# Refining a minibinder against a yippee-like protein

The target is the eukaryotic Protein yippee-like, or possibly one domain of it, and the starting design is a 65-residue minibinder.

Target sequence: MEDLVGPRLYSCFNCRNHVSLHDDIISKAFQGRNGRAFLFSHAMNISVGPKEDRHLITGLHTVADIYCGDCREVLGWKYVRAYEASQKYKEGKFIFEKAKIVKENW

Starting binder sequence: SIYDELVEKLKGMSKAEQRKAIKDFLKKYASDGDLLERAVKRLKRALRKNGAESILDILYYVDIQ

Structure prediction before any mutation:
């Protein structure tokens, strides 16, 4: 029976749109503006906002906020570019803030 | 408090120095997400309390990895 279980999902806290998978978590060691945040390798049903260059505590990055595709709530950010060699693993990856997502199909 | 002491030191630093000092301080809590969250909240509170709100932008996206 376990072979029929679908993936563990995260959904938008506001409208329950499916935005990411638990199995796509790269790291749970991030912080957003209002608490813990998780780095994901993939995202779905989101839109990417304006790019912005920022000097983060780990160096210069180009980032963009990400929005729920349905309700347009801000859910986190995308690392569009990382300029430090040690930070390149984040390029193309997505942060979802824990407070902005809820577990689904767990 | 150690947060108040850190904030006073930060006021005398360049932006690059502030980023490094905050990174080094927060890395001590990075092994536990709950401890890190509390440390970030306490640091933000100390920045506001001591008139250093301009430094809050460094904490907009906290990526300690």
């Amino acid at each position: 029976m376990e072979d029929l279980v679908g993936p563990r999902l995260y959904s938008c806290f506001n409208c329950r749109n499916h935005v990411s998978l638990h199995d796509d978590i790269i790291s749970k060691a991030f912080q957003g503006r209002n608490g813990r945040a998780f780095l994901f390798s993939h995202a779905m049903n989101i839109s990417v906002g304006p790019k912005e260059d920022r000097h983060l505590i780990t160096g210069l990055h180009t980032v963009a906020d990400i929005y729920c595709g349905d309700c347009r709530e801000v859910l986190g950010w995308k690392y569009v570019r990382a300029y430090e060699a040690s930070q390149k693993y984040k390029e193309g990856k997505f942060i979802f803030e824990k407070a902005k997502i809820v577990k689904e199909n767990w | 408090s150690i947060y108040d002491e850190l904030v006073e030191k930060l006021k005398g630093m360049s932006k690059a120095e502030q980023r490094k000092a905050i990174k080094d301080f927060l890395k001590k809590y990075a092994s536990d997400g709950d401890l890190l969250e509390r440390a970030v909240k306490r640091l933000k509170r100390a920045l506001r309390k001591n008139g250093a709100e301009s430094i809050l932008d460094i904490l907009y996206y906290v990526d300690i990895q």

Every structure and every effect on binding described here is a computational prediction, not a measurement.

The binder meets the target with two helices and a C-terminal loop, its tail. In helix 2, R19 and K23 rest against target H55 and I57, respectively. In helix 3, D34 forms a salt bridge with target R36, L36 touches target Q31, E37 lies against target G35 and R36, and K44 hydrogen-bonds to the backbone of target R33.

In the tail, Y60 hydrogen-bonds to target R33, while Y61 sits among target R54, L56, V63 and W77 and hydrogen-bonds to target D65. Binder V62 pairs its backbone with that of target Q31. Binder D63 makes a hydrogen bond to target T58 and a salt bridge to target K90. Finally, I64 leans on target I57, and Q65 covers target A29 and F30 while its backbone bonds to target Q87.

## 1. Y61→D

The takeaway for Y61→D is that predicted binding deteriorates relative to the starting design. Aspartate is short and charged, and cannot reproduce the tyrosine ring's contacts with target V63 and W77. That loss may be the cause, but the variant has no reliable pose in which to check. The starting design is kept.

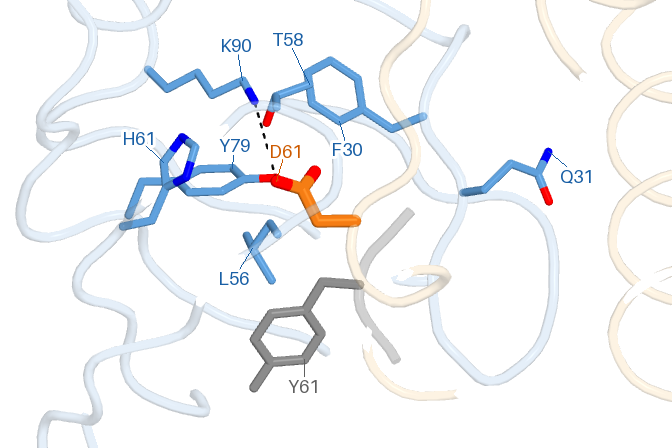
Binder Y61→D, with the old side chain in gray, the new one in orange, and target residues including F30, L56 and Y79 in blue. Each close-up shows one of several predicted models, with close polar atoms joined by dashes; the description keeps to bonds found in a majority of the models.

## 2. L35→K and I64→M

Together, L35→K and I64→M are predicted to disfavor binding. Binder L35, in helix 3, has no consistent contact with the target, whereas I64 touches target I57. The variant cannot be placed with confidence, and neither edit can be blamed individually. The starting design remains the best design so far.

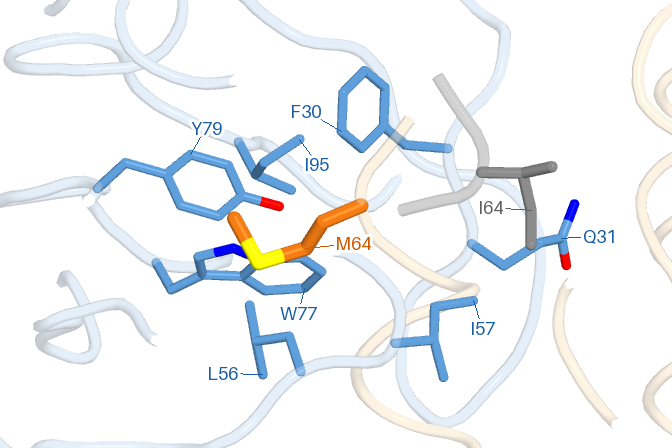
Binder I64→M, overlaid on the earlier design's pose, with target L56, I57 and W77.

## 3. Y61→D and Q65→P

Once Y61→D and Q65→P are made, the predicted interaction is greatly strengthened. Binder D61 gives up the tyrosine's contacts with target V63, D65 and W77 but forms salt bridges with target R33 and R54. Binder P65 keeps the glutamine's contacts with target A29, F30 and Q87.

The tail's backbone pairing also shifts. Binder V62 now bonds to target I57, while D63 takes over target Q31 and adds a hydrogen bond to target Y79. Binder K44 and Y60 lose their hydrogen bonds to target R33. Since Y61→D alone is unfavorable, proline makes the difference when aspartate is present, perhaps by stiffening the tail in this arrangement. Both edits are carried forward.

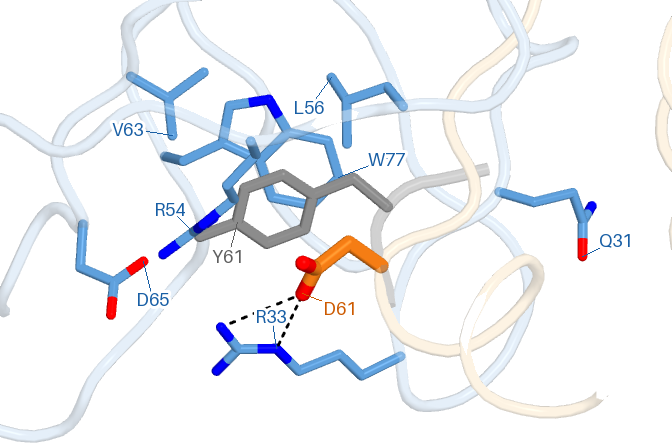
Binder Y61→D with target R33, R54, L56 and W77.

## 4. D61→N

The modeled complex suggests that D61→N leaves binding about the same as in the best design so far. Asparagine, similar in size but neutral, still touches target R54, though it loses both salt bridges and the contact with target L56. Binder Y60 regains its hydrogen bond to target R33. Either that compensates, or the salt bridges contribute little. D61 stays.

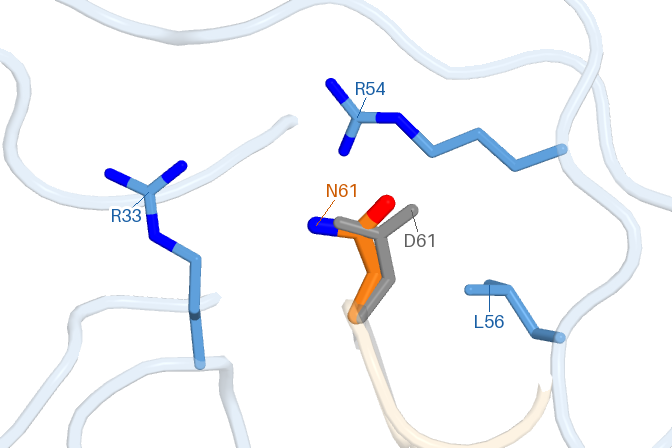
Binder D61→N with target R33, R54 and L56.

## 5. V62→S and P65→T

V62→S with P65→T yields a binder expected to grip the target far less firmly. Before the edits, V62 lies against target Q31 and P65 against target A29 and F30. Both replacements are more polar, and the proline's backbone constraint is gone. Either change could unsettle the tail, but no dependable pose emerges to show how. The pair is discarded.

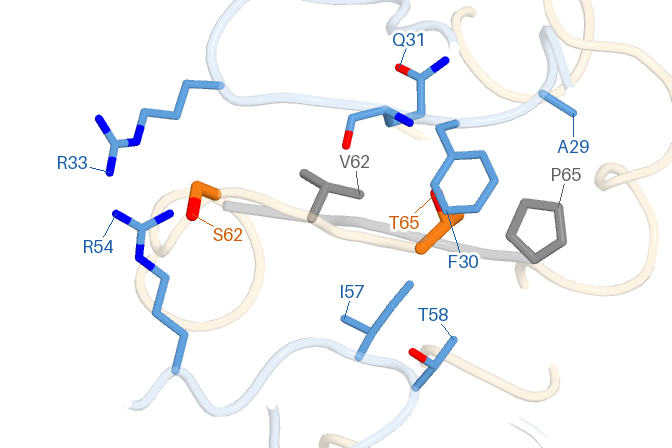
Binder V62→S and P65→T, overlaid on the earlier design's pose, with target A29, F30, Q31 and I57.

## 6. D63→S

In the D63→S variant, the computed interaction is greatly weakened. The aspartate hydrogen-bonds to target T58 and Y79 and pairs with the positive charge of target K90. Serine is shorter and uncharged, so it probably cannot serve all these partners, although its own placement is uncertain. D63 is retained.

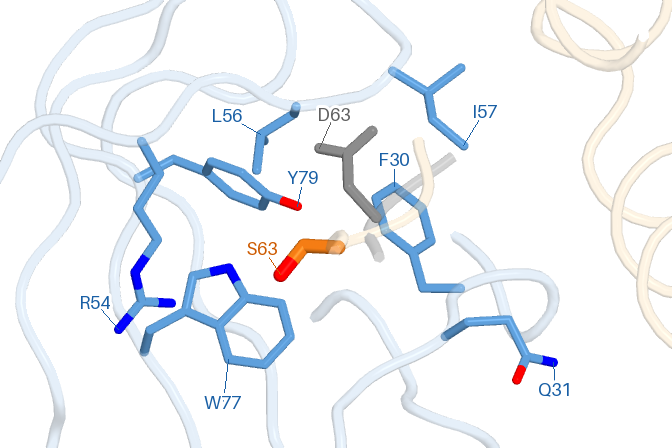
Binder D63→S with target F30, Q31, L56 and Y79.

## 7. E37→R and V62→M

For E37→R with V62→M, the takeaway is that predicted binding deteriorates sharply. Binder E37 lies against target R36, whereas R37 only grazes target Q31. Binder M62 preserves the valine's contacts and also reaches target G32. Repulsion between the new arginine and target R36 is plausible, but the bulkier methionine could also carry a cost. Neither edit is kept.

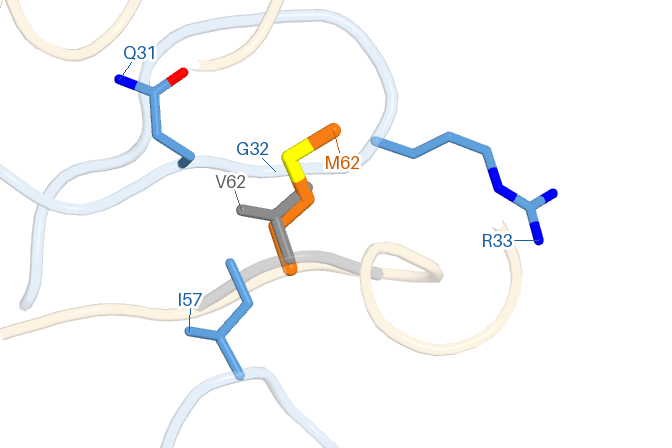
Binder V62→M with target Q31, G32, R33 and I57.

## 8. E37→D and D63→S

Within the binding region, E37→D and D63→S are predicted to disfavor binding strongly. The first shortens the acid beside target R36, and the second removes the acid facing target K90. No trustworthy pose results. Because D63→S is very damaging alone, this discarded variant says little about E37→D.

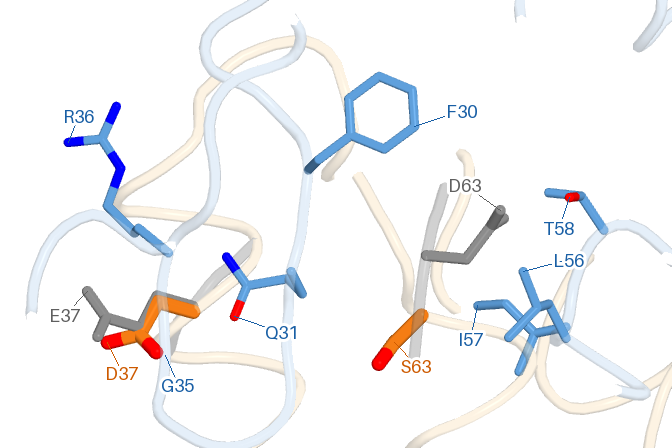
Binder E37→D and D63→S, overlaid on the earlier design's pose, with target Q31, R36, L56 and T58.

## 9. E37→L and I64→Y

Once E37→L and I64→Y are made, the modeled interaction is roughly preserved. Binder L37 stays against target R36 and adds target Q31 and G35, while Y64 extends from target I57 to T58. Binder V40 loses touch with target Q31. An acid at position 37 thus seems dispensable, at least alongside Y64, but the added contacts bring no net gain. The best design so far is unchanged.

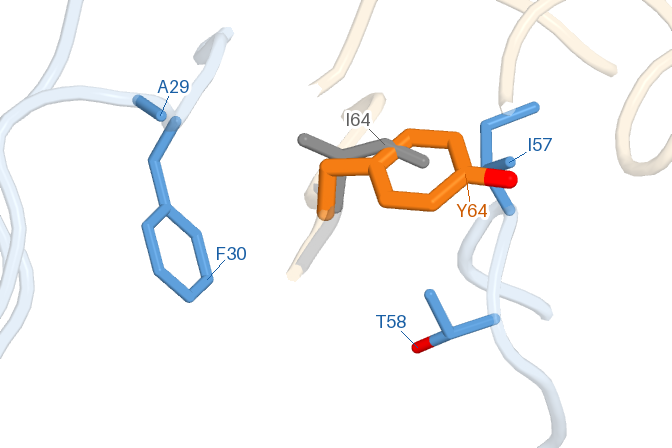
Binder I64→Y with target A29, F30, I57 and T58.

## 10. P65→W

Modeling suggests that P65→W loosens binding considerably. Proline fits compactly against target A29 and F30. Tryptophan offers more nonpolar surface, but it may be too large here or leave the backbone too free. Without a reliable pose, these explanations cannot be separated. P65 stays.

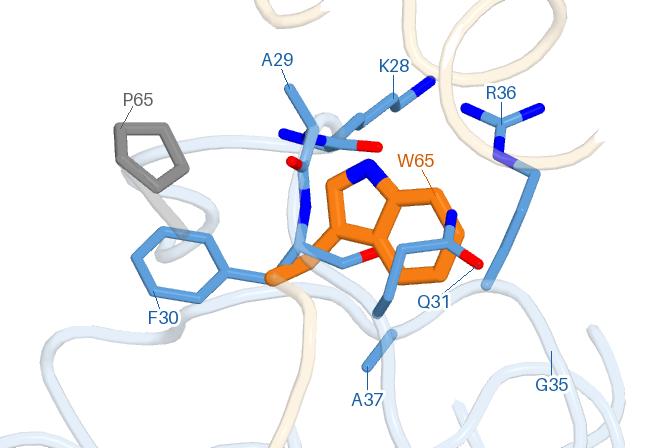
Binder P65→W, overlaid on the earlier design's pose, with target K28, A29, F30 and Q31.

## 11. I64→Q

I64→Q yields a binder predicted to grip the target less firmly. Glutamine keeps the backbone hydrogen bond to target K90 but loses the isoleucine's contact with target I57. A polar amide is presumably a poor partner for that hydrophobic side chain. Elsewhere, binder E37 replaces V40 against target Q31. The edit is dropped.

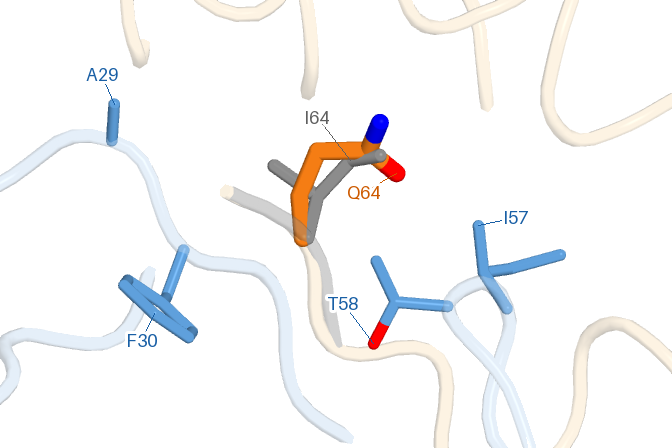
Binder I64→Q with target A29, F30, I57 and T58.

## 12. R19→S and L36→Q

In the variant with R19→S and L36→Q, the computed interaction is much weaker. Serine may be too short to reach target H55 as R19 does, and glutamine makes the nonpolar side chain beside target Q31 polar. The pose is uncertain, so the loss cannot be traced to either helix. Both edits are set aside.

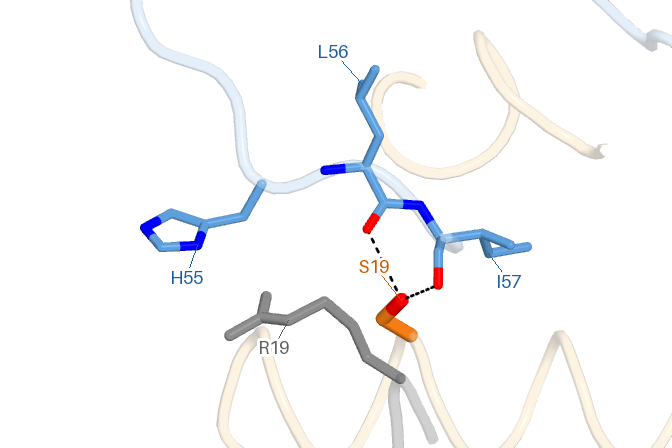
Binder R19→S with target H55, L56 and I57.

## 13. I64→M

The takeaway for I64→M is that predicted binding improves greatly. Methionine keeps the contact with target I57 and the backbone bond to target K90, and also reaches target T58. Binder E37 again replaces V40 against target Q31, as it does in the unfavorable glutamine variant.

A flexible, nonpolar chain may fit this surface especially well. However, tyrosine reaches the same residues in variant 9 without a net gain, so contacts alone do not explain the improvement. Context matters too, since variant 2 combines this edit with L35→K and the original tail and fares poorly. M64 joins D61 and P65 in the best design so far.

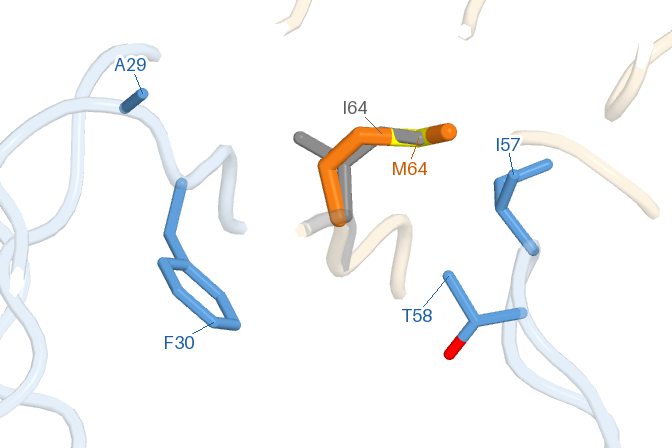
Binder I64→M with target A29, F30, I57 and T58.

## 14. L36→K and E37→R

Within helix 3, L36→K and E37→R are expected to disfavor binding strongly. Binder K36 adds a hydrogen bond to the backbone of target A29, and R37 lies against target G35 and R36. In the tail, however, M64 loses target T58, and D63 loses a bond to that residue's backbone. Extra positive charge near target R36 may shift the binder at the tail's expense. The pair is discarded.

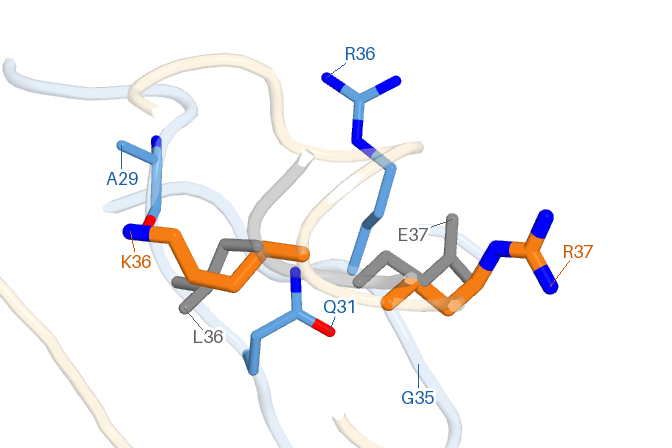
Binder L36→K and E37→R with target A29, Q31, G35 and R36.

## 15. L36→F and D63→S

Once L36→F and D63→S are made, the predicted interaction is severely undermined. The variant has no well-defined pose. Losing the aspartate's links to target T58, Y79 and K90 is probably explanation enough, leaving the effect of a larger ring beside target Q31 unknown. Neither edit is kept.

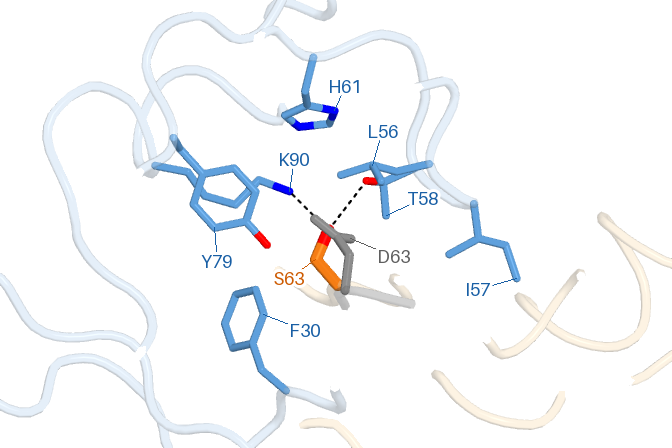
Binder D63→S with target L56, T58, Y79 and K90.

## 16. G33→Q and E37→Q

The modeled complex suggests that G33→Q with E37→Q loosens binding substantially. Binder G33 only brushes the target, whereas Q33 rests on target K28. Binder Q37 keeps the glutamate's neighbors and adds a hydrogen bond to target R36. These contacts do not explain the loss, though crowding at position 33 or the missing negative charge might. The best design so far stands.

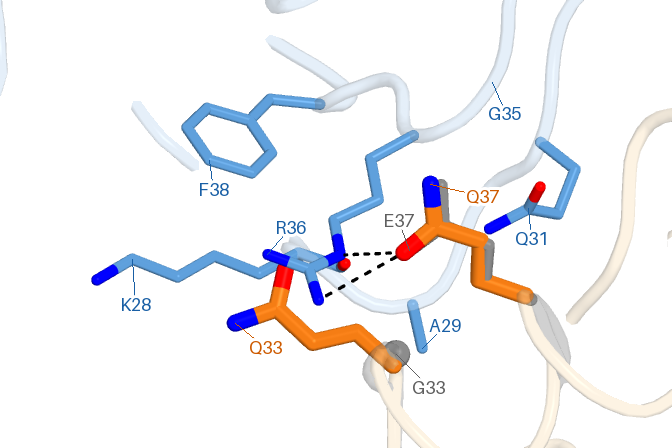
Binder G33→Q and E37→Q with target K28, A29, Q31 and R36.

## 17. V62→A and P65→K

V62→A with P65→K yields a binder computed to grip the target far less firmly. Binder A62 makes only glancing contacts and loses the backbone pairing with target I57. Binder K65 still touches target F30 but loses target A29 and Q87. The tail appears less well seated at both positions, although their shares of the loss are unknown. Both edits are dropped.

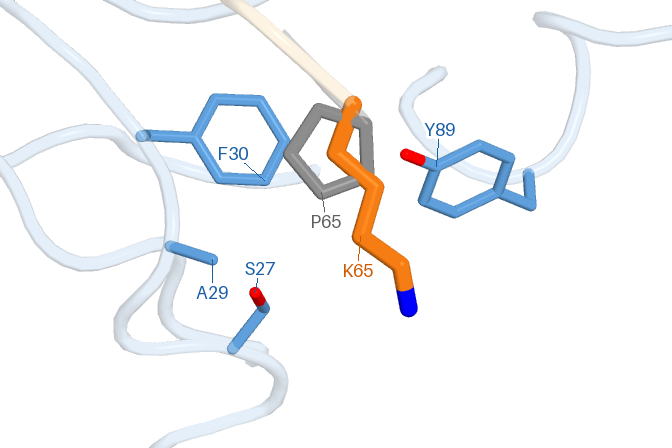
Binder P65→K with target S27, A29, F30 and Y89.

## 18. K23→H

In the K23→H variant, the predicted interaction is weakened. Histidine touches target I57 and T58, as lysine does. However, binder M64 loses target I57, D63 loses its bond to the backbone of target T58, and E37 leaves target Q31. The shorter, rigid side chain may therefore act indirectly, by disturbing other contacts. K23 is retained.

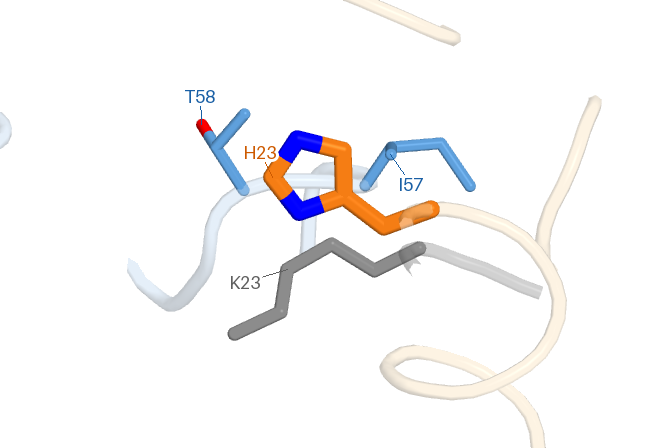
Binder K23→H with target I57 and T58.

## 19. R19→F and D63→E

For R19→F with D63→E, the takeaway is that predicted binding deteriorates. Binder F19 still meets target H55, and E63 keeps all the aspartate's partners, but V62 loses its backbone pairing with target I57. The longer acid may displace the tail, though an effect of phenylalanine cannot be excluded. Neither edit is carried forward.

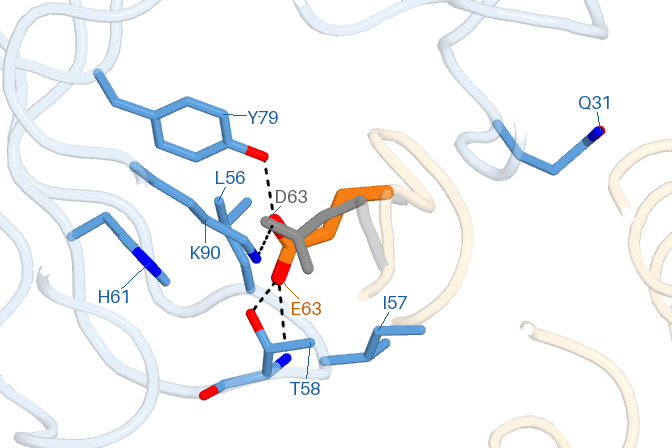
Binder D63→E with target Q31, T58, Y79 and K90.

## The final design and what the target wants

The best design overall is variant 13, which carries Y61→D, I64→M and Q65→P. It is predicted to bind far better than the starting design, and its interface is modeled with confidence.

Final binder sequence: SIYDELVEKLKGMSKAEQRKAIKDFLKKYASDGDLLERAVKRLKRALRKNGAESILDILYDVDMP

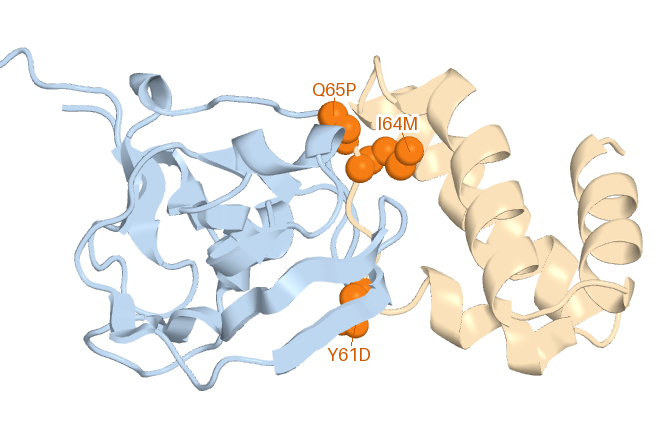
The final complex, with the target in pale blue, the binder in pale orange, and side chains that differ from the start as orange spheres.

The predictions favor a tail whose backbone pairs with target I57 through binder position 62 and with target Q31 through position 63. Aspartate at 63 is central, linking target T58, Y79 and K90. Around it, they favor valine at 62, flexible and nonpolar methionine at 64 against target I57 and T58, and compact proline at 65 against target A29 and F30. With that proline present, position 61 accepts either aspartate or asparagine.

The helices support the tail, with binder R19 on target H55, K23 on target I57 and T58, L36 on target Q31, and D34 and E37 beside target R36. Leucine at 37 appears tolerable, although most evidence about the helices comes from paired edits.

The clearest things to avoid in the binder are serine at 63, tryptophan at 65, glutamine at 64, histidine at 23, and aspartate at 61 in the otherwise unchanged tail. Paired edits also caution against shrinking V62 or placing positive charge near target R36. Added contacts do not by themselves promise better predicted binding, so each edit is best judged by the whole interface, especially the seating of the tail.